# Nanobody mutants against UPF0223 protein GCM10007971_20360

Target, UPF0223 protein GCM10007971_20360 from Bacilli: MSYSYPIDETWSQQEIVDVVNFFNLIEQAYENQVRRDDIIALYRRFKEIVPSKSEEKQLFATFTKASGYAPYPVVKQARNPEVKNIRM

Starting nanobody, numbered sequentially along its chain: EVQLVESGGGVVQPGGSLRLSCAASGFTFSDYFMYWYRQAAGIERELIASITPDGYPNYVDSVKGRFTISRDNSENTMYLQMNSLRAEDTGLYYCATMLVDGLKVYNVWGQGTLVTVSS

Predicted complex (target, then binder):
Amino acid sequence: MSYSYPIDETWSQQEIVDVVNFFNLIEQAYENQVRRDDIIALYRRFKEIVPSKSEEKQLFATFTKASGYAPYPVVKQARNPEVKNIRM
Amino acid sequence: EVQLVESGGGVVQPGGSLRLSCAASGFTFSDYFMYWYRQAAGIERELIASITPDGYPNYVDSVKGRFTISRDNSENTMYLQMNSLRAEDTGLYYCATMLVDGLKVYNVWGQGTLVTVSS
């Protein structure tokens, strides 16, 4: 059941792990709750790996199609510094 | 070979405590989220707790305040301290993770450890 994550074959093993961890954190935001600081940190790492806005949009759309979870609303909530935890 | 091995299950009375362990091998444990699931008879497995690579825990509402997930990355082991146990906590408890190997991303499960809460 694990093929649903959008990954790029040009990424290193560590980059793939970092991207999958970001998507796992998105899943936890919908299923439980997550720390705002974890979202900020993992999204920053995601943007280092995927600096292109168009590629980000494609990866997020692919993830949403596979999982039903939308990453952008979670990232948007994390921009509010008064929020400690995010629960979607 | 990737393995997750749970231990610490048993029979306890309501209100009692148990501590479960999950020994991991065959992968870089400290890189991954780890999860506890449980499965009561006739029910799908349910997520009950998760923990980030650096040790930040999360819980579903039904166990919050009673269960504590933790990890020791130097020992490649995750724990679940279960306090104030109730009959509805009875079930098979699994540790799990989602591994990356090359381009493959897949779930890994332990065999489960049985927890029975009965008077």

All structures and binding outcomes here are computed predictions, not laboratory measurements.

## 1. What does Val105→Leu do in the binder's CDR3?

Prediction: The mutant ranks worse, so the starting design remains the incumbent, the best design so far. Leucine lengthens a hydrophobic side chain by one carbon. Neither design is placed on the target with confidence, so contacts cannot explain the difference.

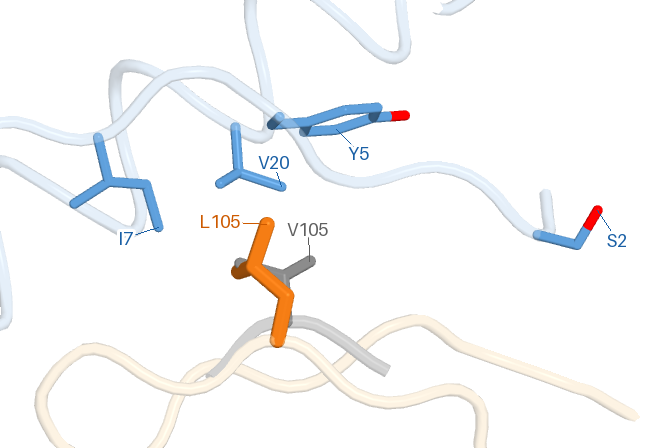
Val105→Leu, with the old side chain gray, the new one orange, and target Ser2, Tyr5, Ile7 and Val20 blue. Here and below, any dashes link polar atoms that lie close in one sampled model; only those that persist from model to model count as bonds in the text.

## 2. How does Thr52→Ile fare in CDR2?

Prediction: It ranks far better and becomes the incumbent. The binder now has a well-defined placement, with its Ile52 against target Asp38. Isoleucine keeps threonine's branching but trades the hydroxyl for more hydrocarbon, which suggests that nonpolar bulk here helps seat the loop.

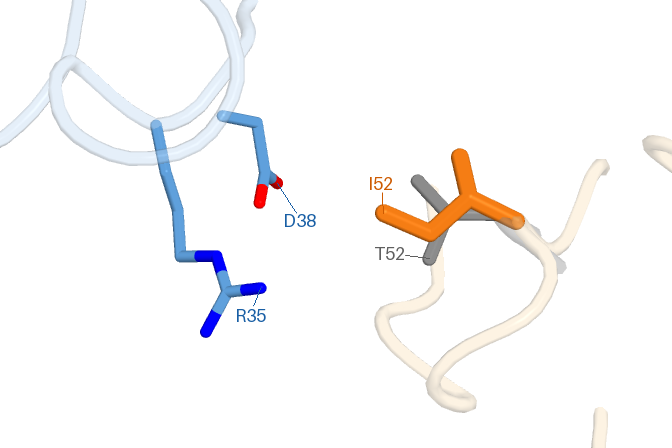
Thr52→Ile beside target Arg35 and Asp38.

## 3. What follows from Val100→Trp in CDR3?

Prediction: This mutant ranks far lower than the incumbent. Valine rests against Ile16 and Val17 on a target helix, whereas with tryptophan the binder's placement becomes uncertain. The large indole ring probably cannot fit a hydrophobic patch that suits a compact side chain.

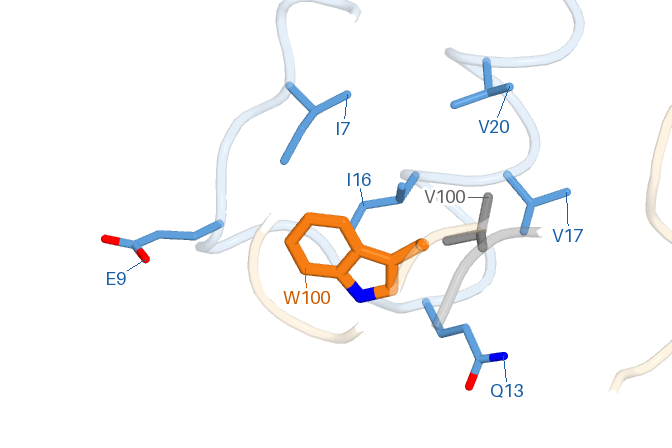
Val100→Trp with target Ile7, Glu9, Gln13, Ile16, Val17 and Val20.

## 4. Where does Leu103→Tyr in CDR3 rank?

Prediction: It ranks far worse, and leucine stays. Both side chains lie against Glu9 in a target loop, and binder Val100 even adds a contact with target Val20. The rigid ring may be awkward here, but the contacts do not account for the drop.

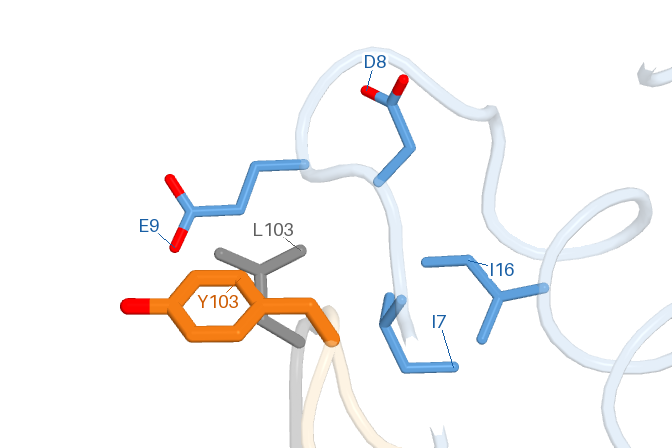
Leu103→Tyr near target Ile7, Asp8, Glu9 and Ile16.

## 5. What about Leu103→Arg at the same position?

Prediction: The mutant ranks about level with the incumbent and is not kept. Arginine retains the contact with target Glu9 and hydrogen-bonds to the backbone of target Asp8 and Glu9. Binder Phe33 also reaches target Leu42, and the backbone of binder Val100 hydrogen-bonds to target Gln13. The cost of ordering and dehydrating arginine may offset these additions.

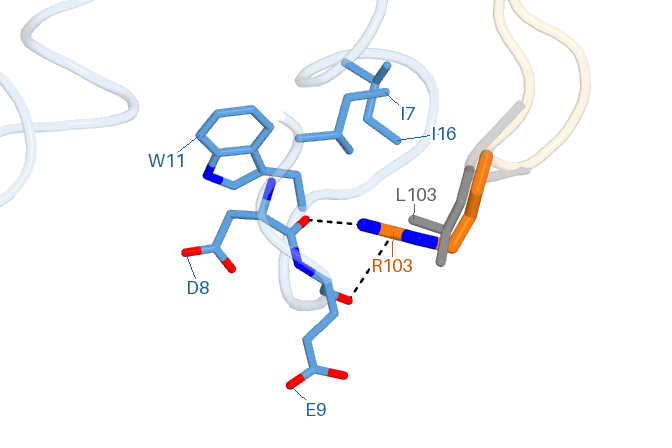
Leu103→Arg with target Ile7, Asp8, Glu9, Trp11 and Ile16.

## 6. How does Phe33→Leu in CDR1 compare?

Prediction: It ranks better and joins Ile52 in the incumbent. Phenylalanine lies across target Asn21, Asn24, Leu25 and Gln28. Leucine touches only Asn21 and Leu25 of these, but its backbone hydrogen-bonds to Asn21, so the smaller residue may let the loop settle against the helix.

Elsewhere, binder Leu47, Ile52 and Asn58 gain contacts with target Gln28, Leu42 and Val34, respectively. Binder Asp54 loses a salt bridge to target Arg35 but escapes the like charge of target Asp38, and binder Tyr59 loses a backbone hydrogen bond to target Asn32.

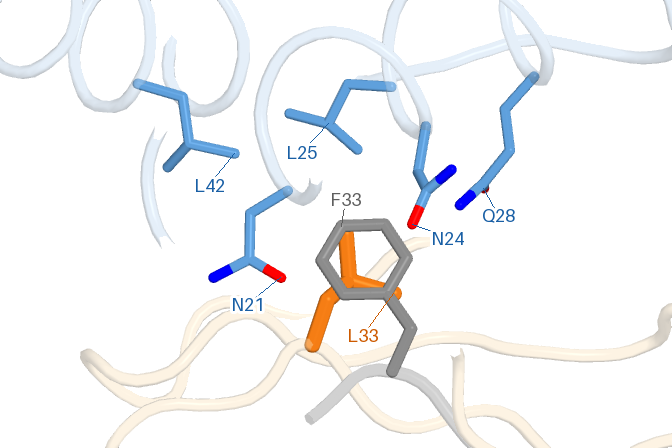
Phe33→Leu with target Asn21, Asn24, Leu25, Gln28 and Leu42.

## 7. What is the effect of Leu99→Val in CDR3?

Prediction: The mutant ranks lower, so leucine remains. Neither residue touches the target consistently, yet binder Ile52 and Asn58 lose their contacts with target Leu42 and Val34, and binder Asp61 loses a hydrogen bond to target Gln33. Leucine may support a loop shape that positions the whole binder.

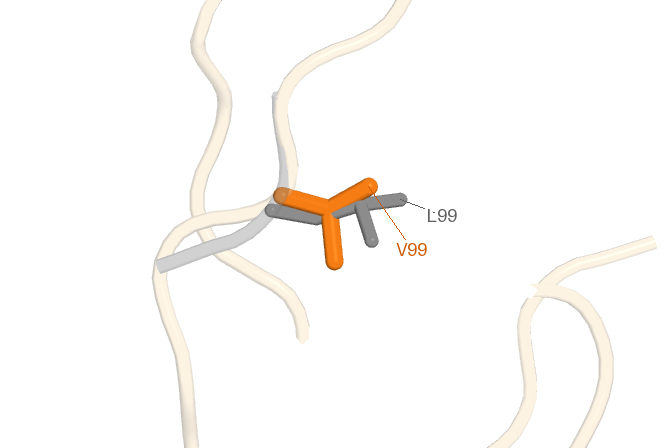
Leu99→Val, with no target residue near enough to draw.

## 8. How does Gly102→Ala fare in CDR3?

Prediction: It ranks far worse and is dropped. Glycine's backbone hydrogen-bonds to target Gln13, while alanine only grazes target Gln13 and Ile16. A new contact between binder Tyr35 and target Gln28 does not compensate. The loop may need backbone angles that glycine adopts most easily.

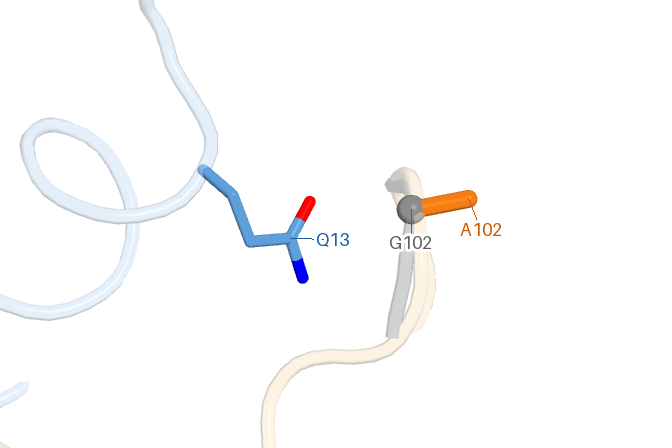
Gly102→Ala beside target Gln13.

## 9. And how does Gly102→Asn compare?

Prediction: Asparagine ranks far lower than glycine, which stays. Although its amide can form hydrogen bonds, no reliable placement emerges to replace the one with glycine bonded to target Gln13. This fits the idea that the loop has little tolerance for a side chain here.

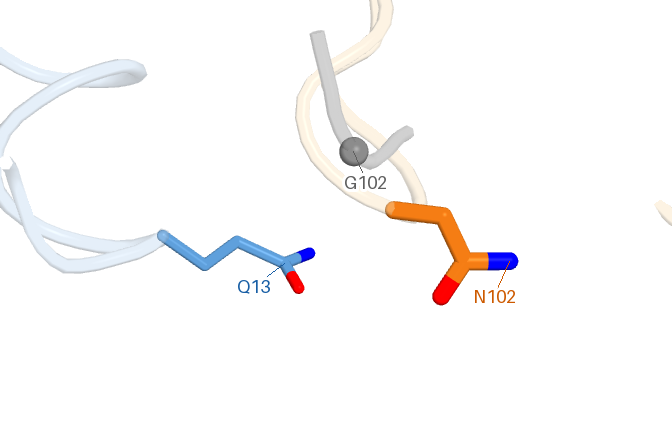
Gly102→Asn with target Gln13.

## 10. What does Tyr32→Arg do in CDR1?

Prediction: The mutant ranks far worse, leaving the incumbent unchanged. Arginine touches target Val17 as tyrosine does, but binder Val100 loses contact with target Val20. A flexible, charged side chain is probably a poorer cover for this hydrophobic surface than an aromatic ring.

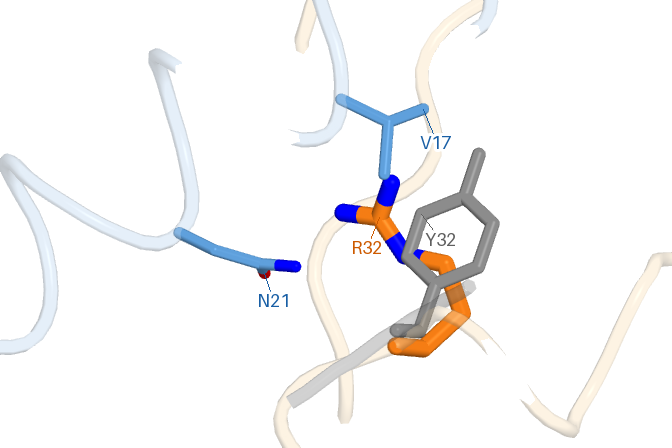
Tyr32→Arg near target Val17 and Asn21.

## 11. Where does Ser50→Asp in CDR2 rank?

Prediction: It ranks far lower, and serine is retained. Serine hydrogen-bonds to target Gln28, which aspartate hardly touches. The likely cost is both the lost bond and a charge placed where a small, neutral hydroxyl fits.

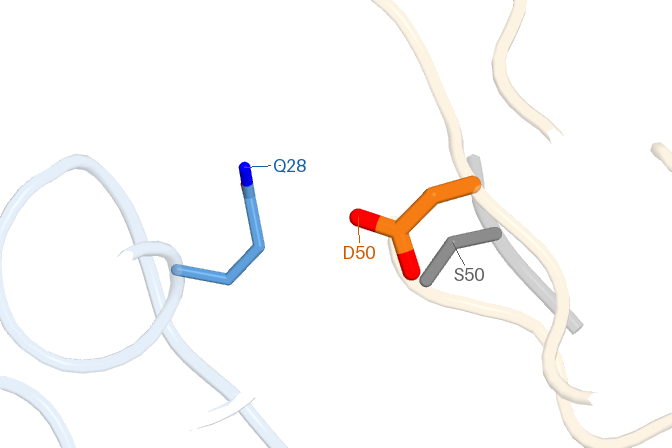
Ser50→Asp beside target Gln28.

## 12. What follows from Tyr35→Thr in CDR1?

Prediction: This mutant ranks higher and takes over as incumbent. Tyrosine hydrogen-bonds to target Asn24, whereas threonine bonds to target Gln28, one helical turn along. A hydroxyl on a short side chain may suit the space beside this helix better than one on a long ring.

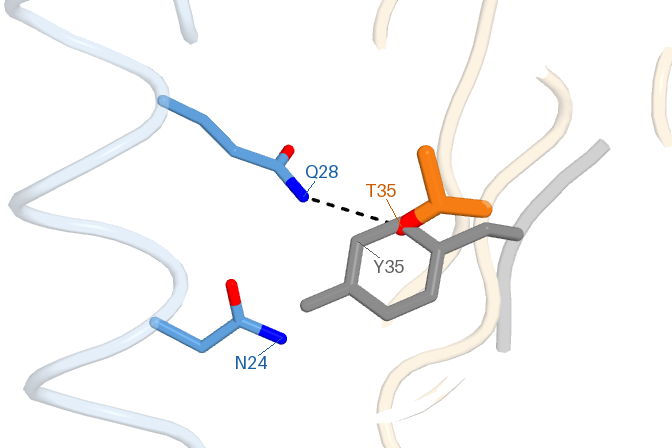
Tyr35→Thr with target Asn24 and Gln28.

## 13. How does Ile52→Thr fare in the present CDR2?

Prediction: Returning to threonine ranks far worse, so isoleucine stays. Isoleucine now touches target Leu25, Asp38 and Leu42, while threonine reaches only Asp38. Losing both leucines supports the inference that hydrophobic packing is what matters here.

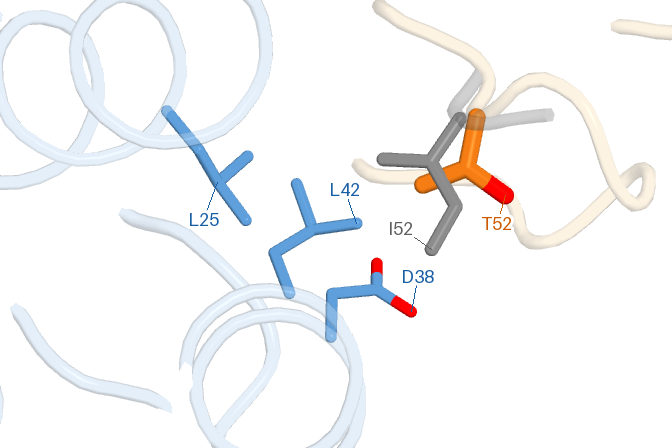
Ile52→Thr with target Leu25, Asp38 and Leu42.

## 14. What is the effect of Leu33→Pro in CDR1?

Prediction: The mutant ranks far lower and is set aside. Leucine contacts target Asn21 and Leu25 and hydrogen-bonds to Asn21 through its backbone, but proline leaves the binder's placement unresolved. Proline lacks a backbone NH and restricts the chain, either of which could disrupt this arrangement.

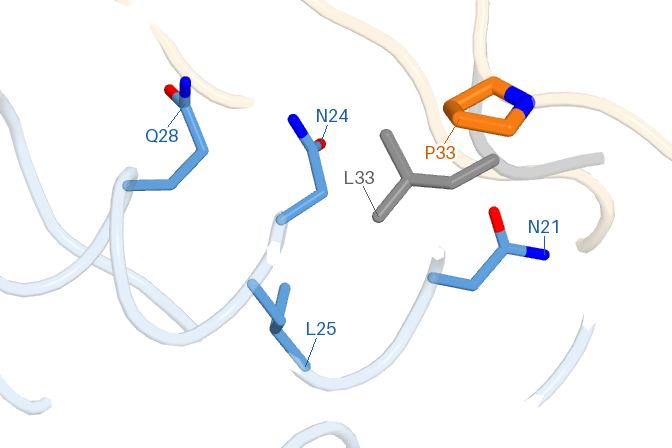
Leu33→Pro with target Asn21, Asn24, Leu25 and Gln28.

## 15. How does Tyr59→Thr in CDR2 compare?

Prediction: It ranks better and is carried forward. Tyrosine's backbone hydrogen-bonds to target Gln33, which threonine merely brushes. However, binder Tyr37 gains a hydrogen bond to target Glu31. Binder Asn58 trades hydrogen bonds with target Asp38 and the Arg35 backbone for one with the Gln33 backbone, and now rests against Arg35. The benefit seems to come from this rearrangement.

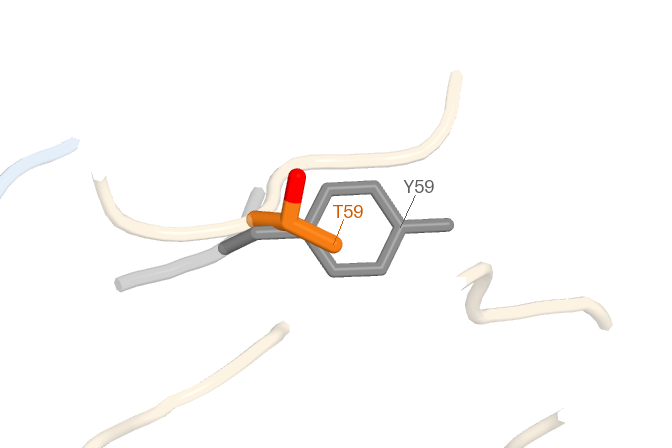
Tyr59→Thr, with no target residue within drawing range.

## 16. What does Leu103→Lys do in CDR3?

Prediction: The ranking is essentially unchanged, and the incumbent keeps leucine. Lysine lies against target Glu9 just as leucine does, without forming a salt bridge. As with arginine, a flexible, positive side chain appears tolerated but unrewarded.

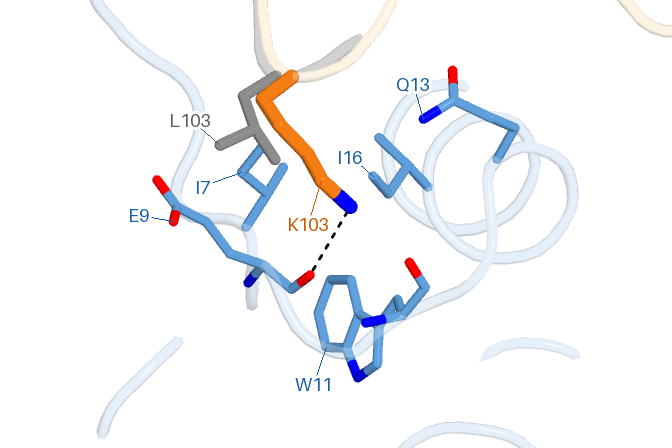
Leu103→Lys near target Ile7, Glu9, Trp11, Gln13 and Ile16.

## 17. Where does Val105→Ser in CDR3 rank?

Prediction: It ranks about the same, so valine stays. Valine touches target Tyr5, Ile7 and Val20. Serine keeps the Val20 contact and hydrogen-bonds to target Ser4 and the Tyr5 backbone, while binder Leu103 picks up target Ile7. These contacts apparently balance the lost packing.

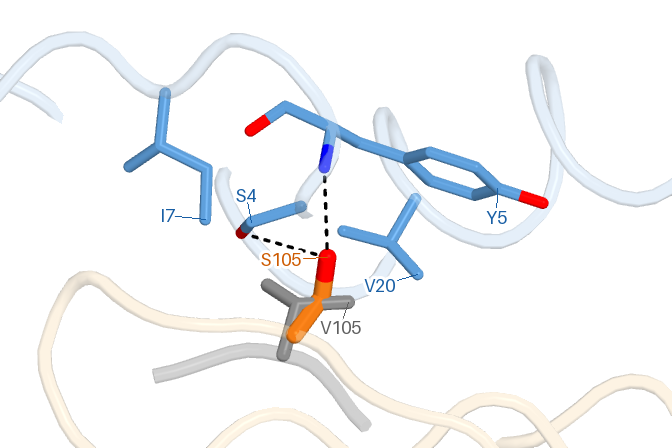
Val105→Ser with target Ser4, Tyr5, Ile7 and Val20.

## 18. What follows from Leu33→Tyr in CDR1?

Prediction: The mutant ranks far worse and is not kept. Tyrosine preserves leucine's contacts and adds target Asn24 and Gln28. Yet hydrogen bonds disappear from binder Thr35, Tyr37 and the Leu47 backbone to target Gln28, Glu31 and Asn32, respectively. The ring probably crowds this polar network.

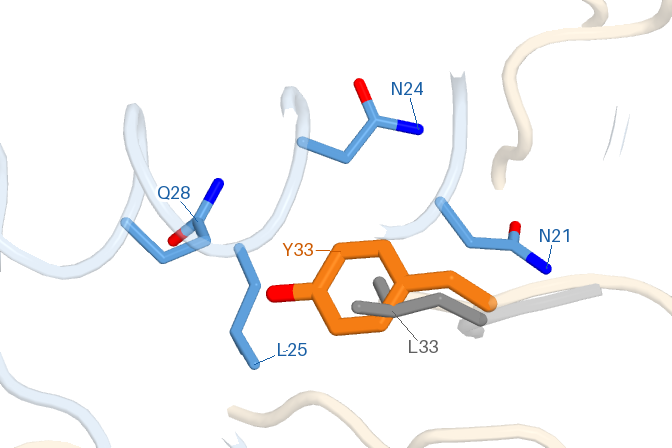
Leu33→Tyr beside target Asn21, Asn24, Leu25 and Gln28.

## What does this target want from a binder?

The best design carries Phe33→Leu, Tyr35→Thr, Thr52→Ile and Tyr59→Thr. It ranks far better than the start and has a confidently predicted interface.

Its sequence: EVQLVESGGGVVQPGGSLRLSCAASGFTFSDYLMTWYRQAAGIERELIASIIPDGYPNTVDSVKGRFTISRDNSENTMYLQMNSLRAEDTGLYYCATMLVDGLKVYNVWGQGTLVTVSS

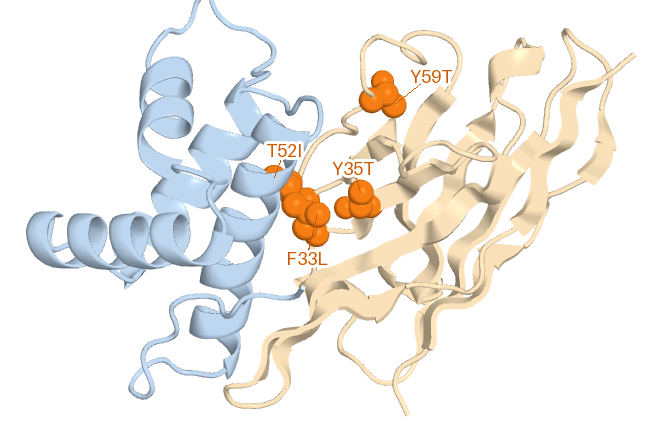
The final complex, with the target pale blue, the binder pale orange and side chains that differ from the start as orange spheres.

The predictions favor moderately sized hydrophobic side chains against the target's helices. Binder Ile52, which brings the largest gain, meets target Leu25 and Leu42, and binder Leu33 shares Leu25. Binder Val100 covers target Ile16, Val17 and Val20, with the binder's aromatic Tyr32 and its untested Met98 alongside.

They also favor small, neutral hydroxyls at binder positions 35 and 50, both bonding to target Gln28, and glycine at 102 for its backbone bond to target Gln13. Binder Leu99 and Thr59 appear to help indirectly. Binder position 103 accepts leucine, arginine or lysine, and 105 accepts valine or serine.

The binder changes predicted to be best avoided are rings at 33, tryptophan at 100, tyrosine at 103, arginine at 32, aspartate at 50, threonine at 52 and a side chain at 102. Additional contacts alone do not guarantee a higher rank.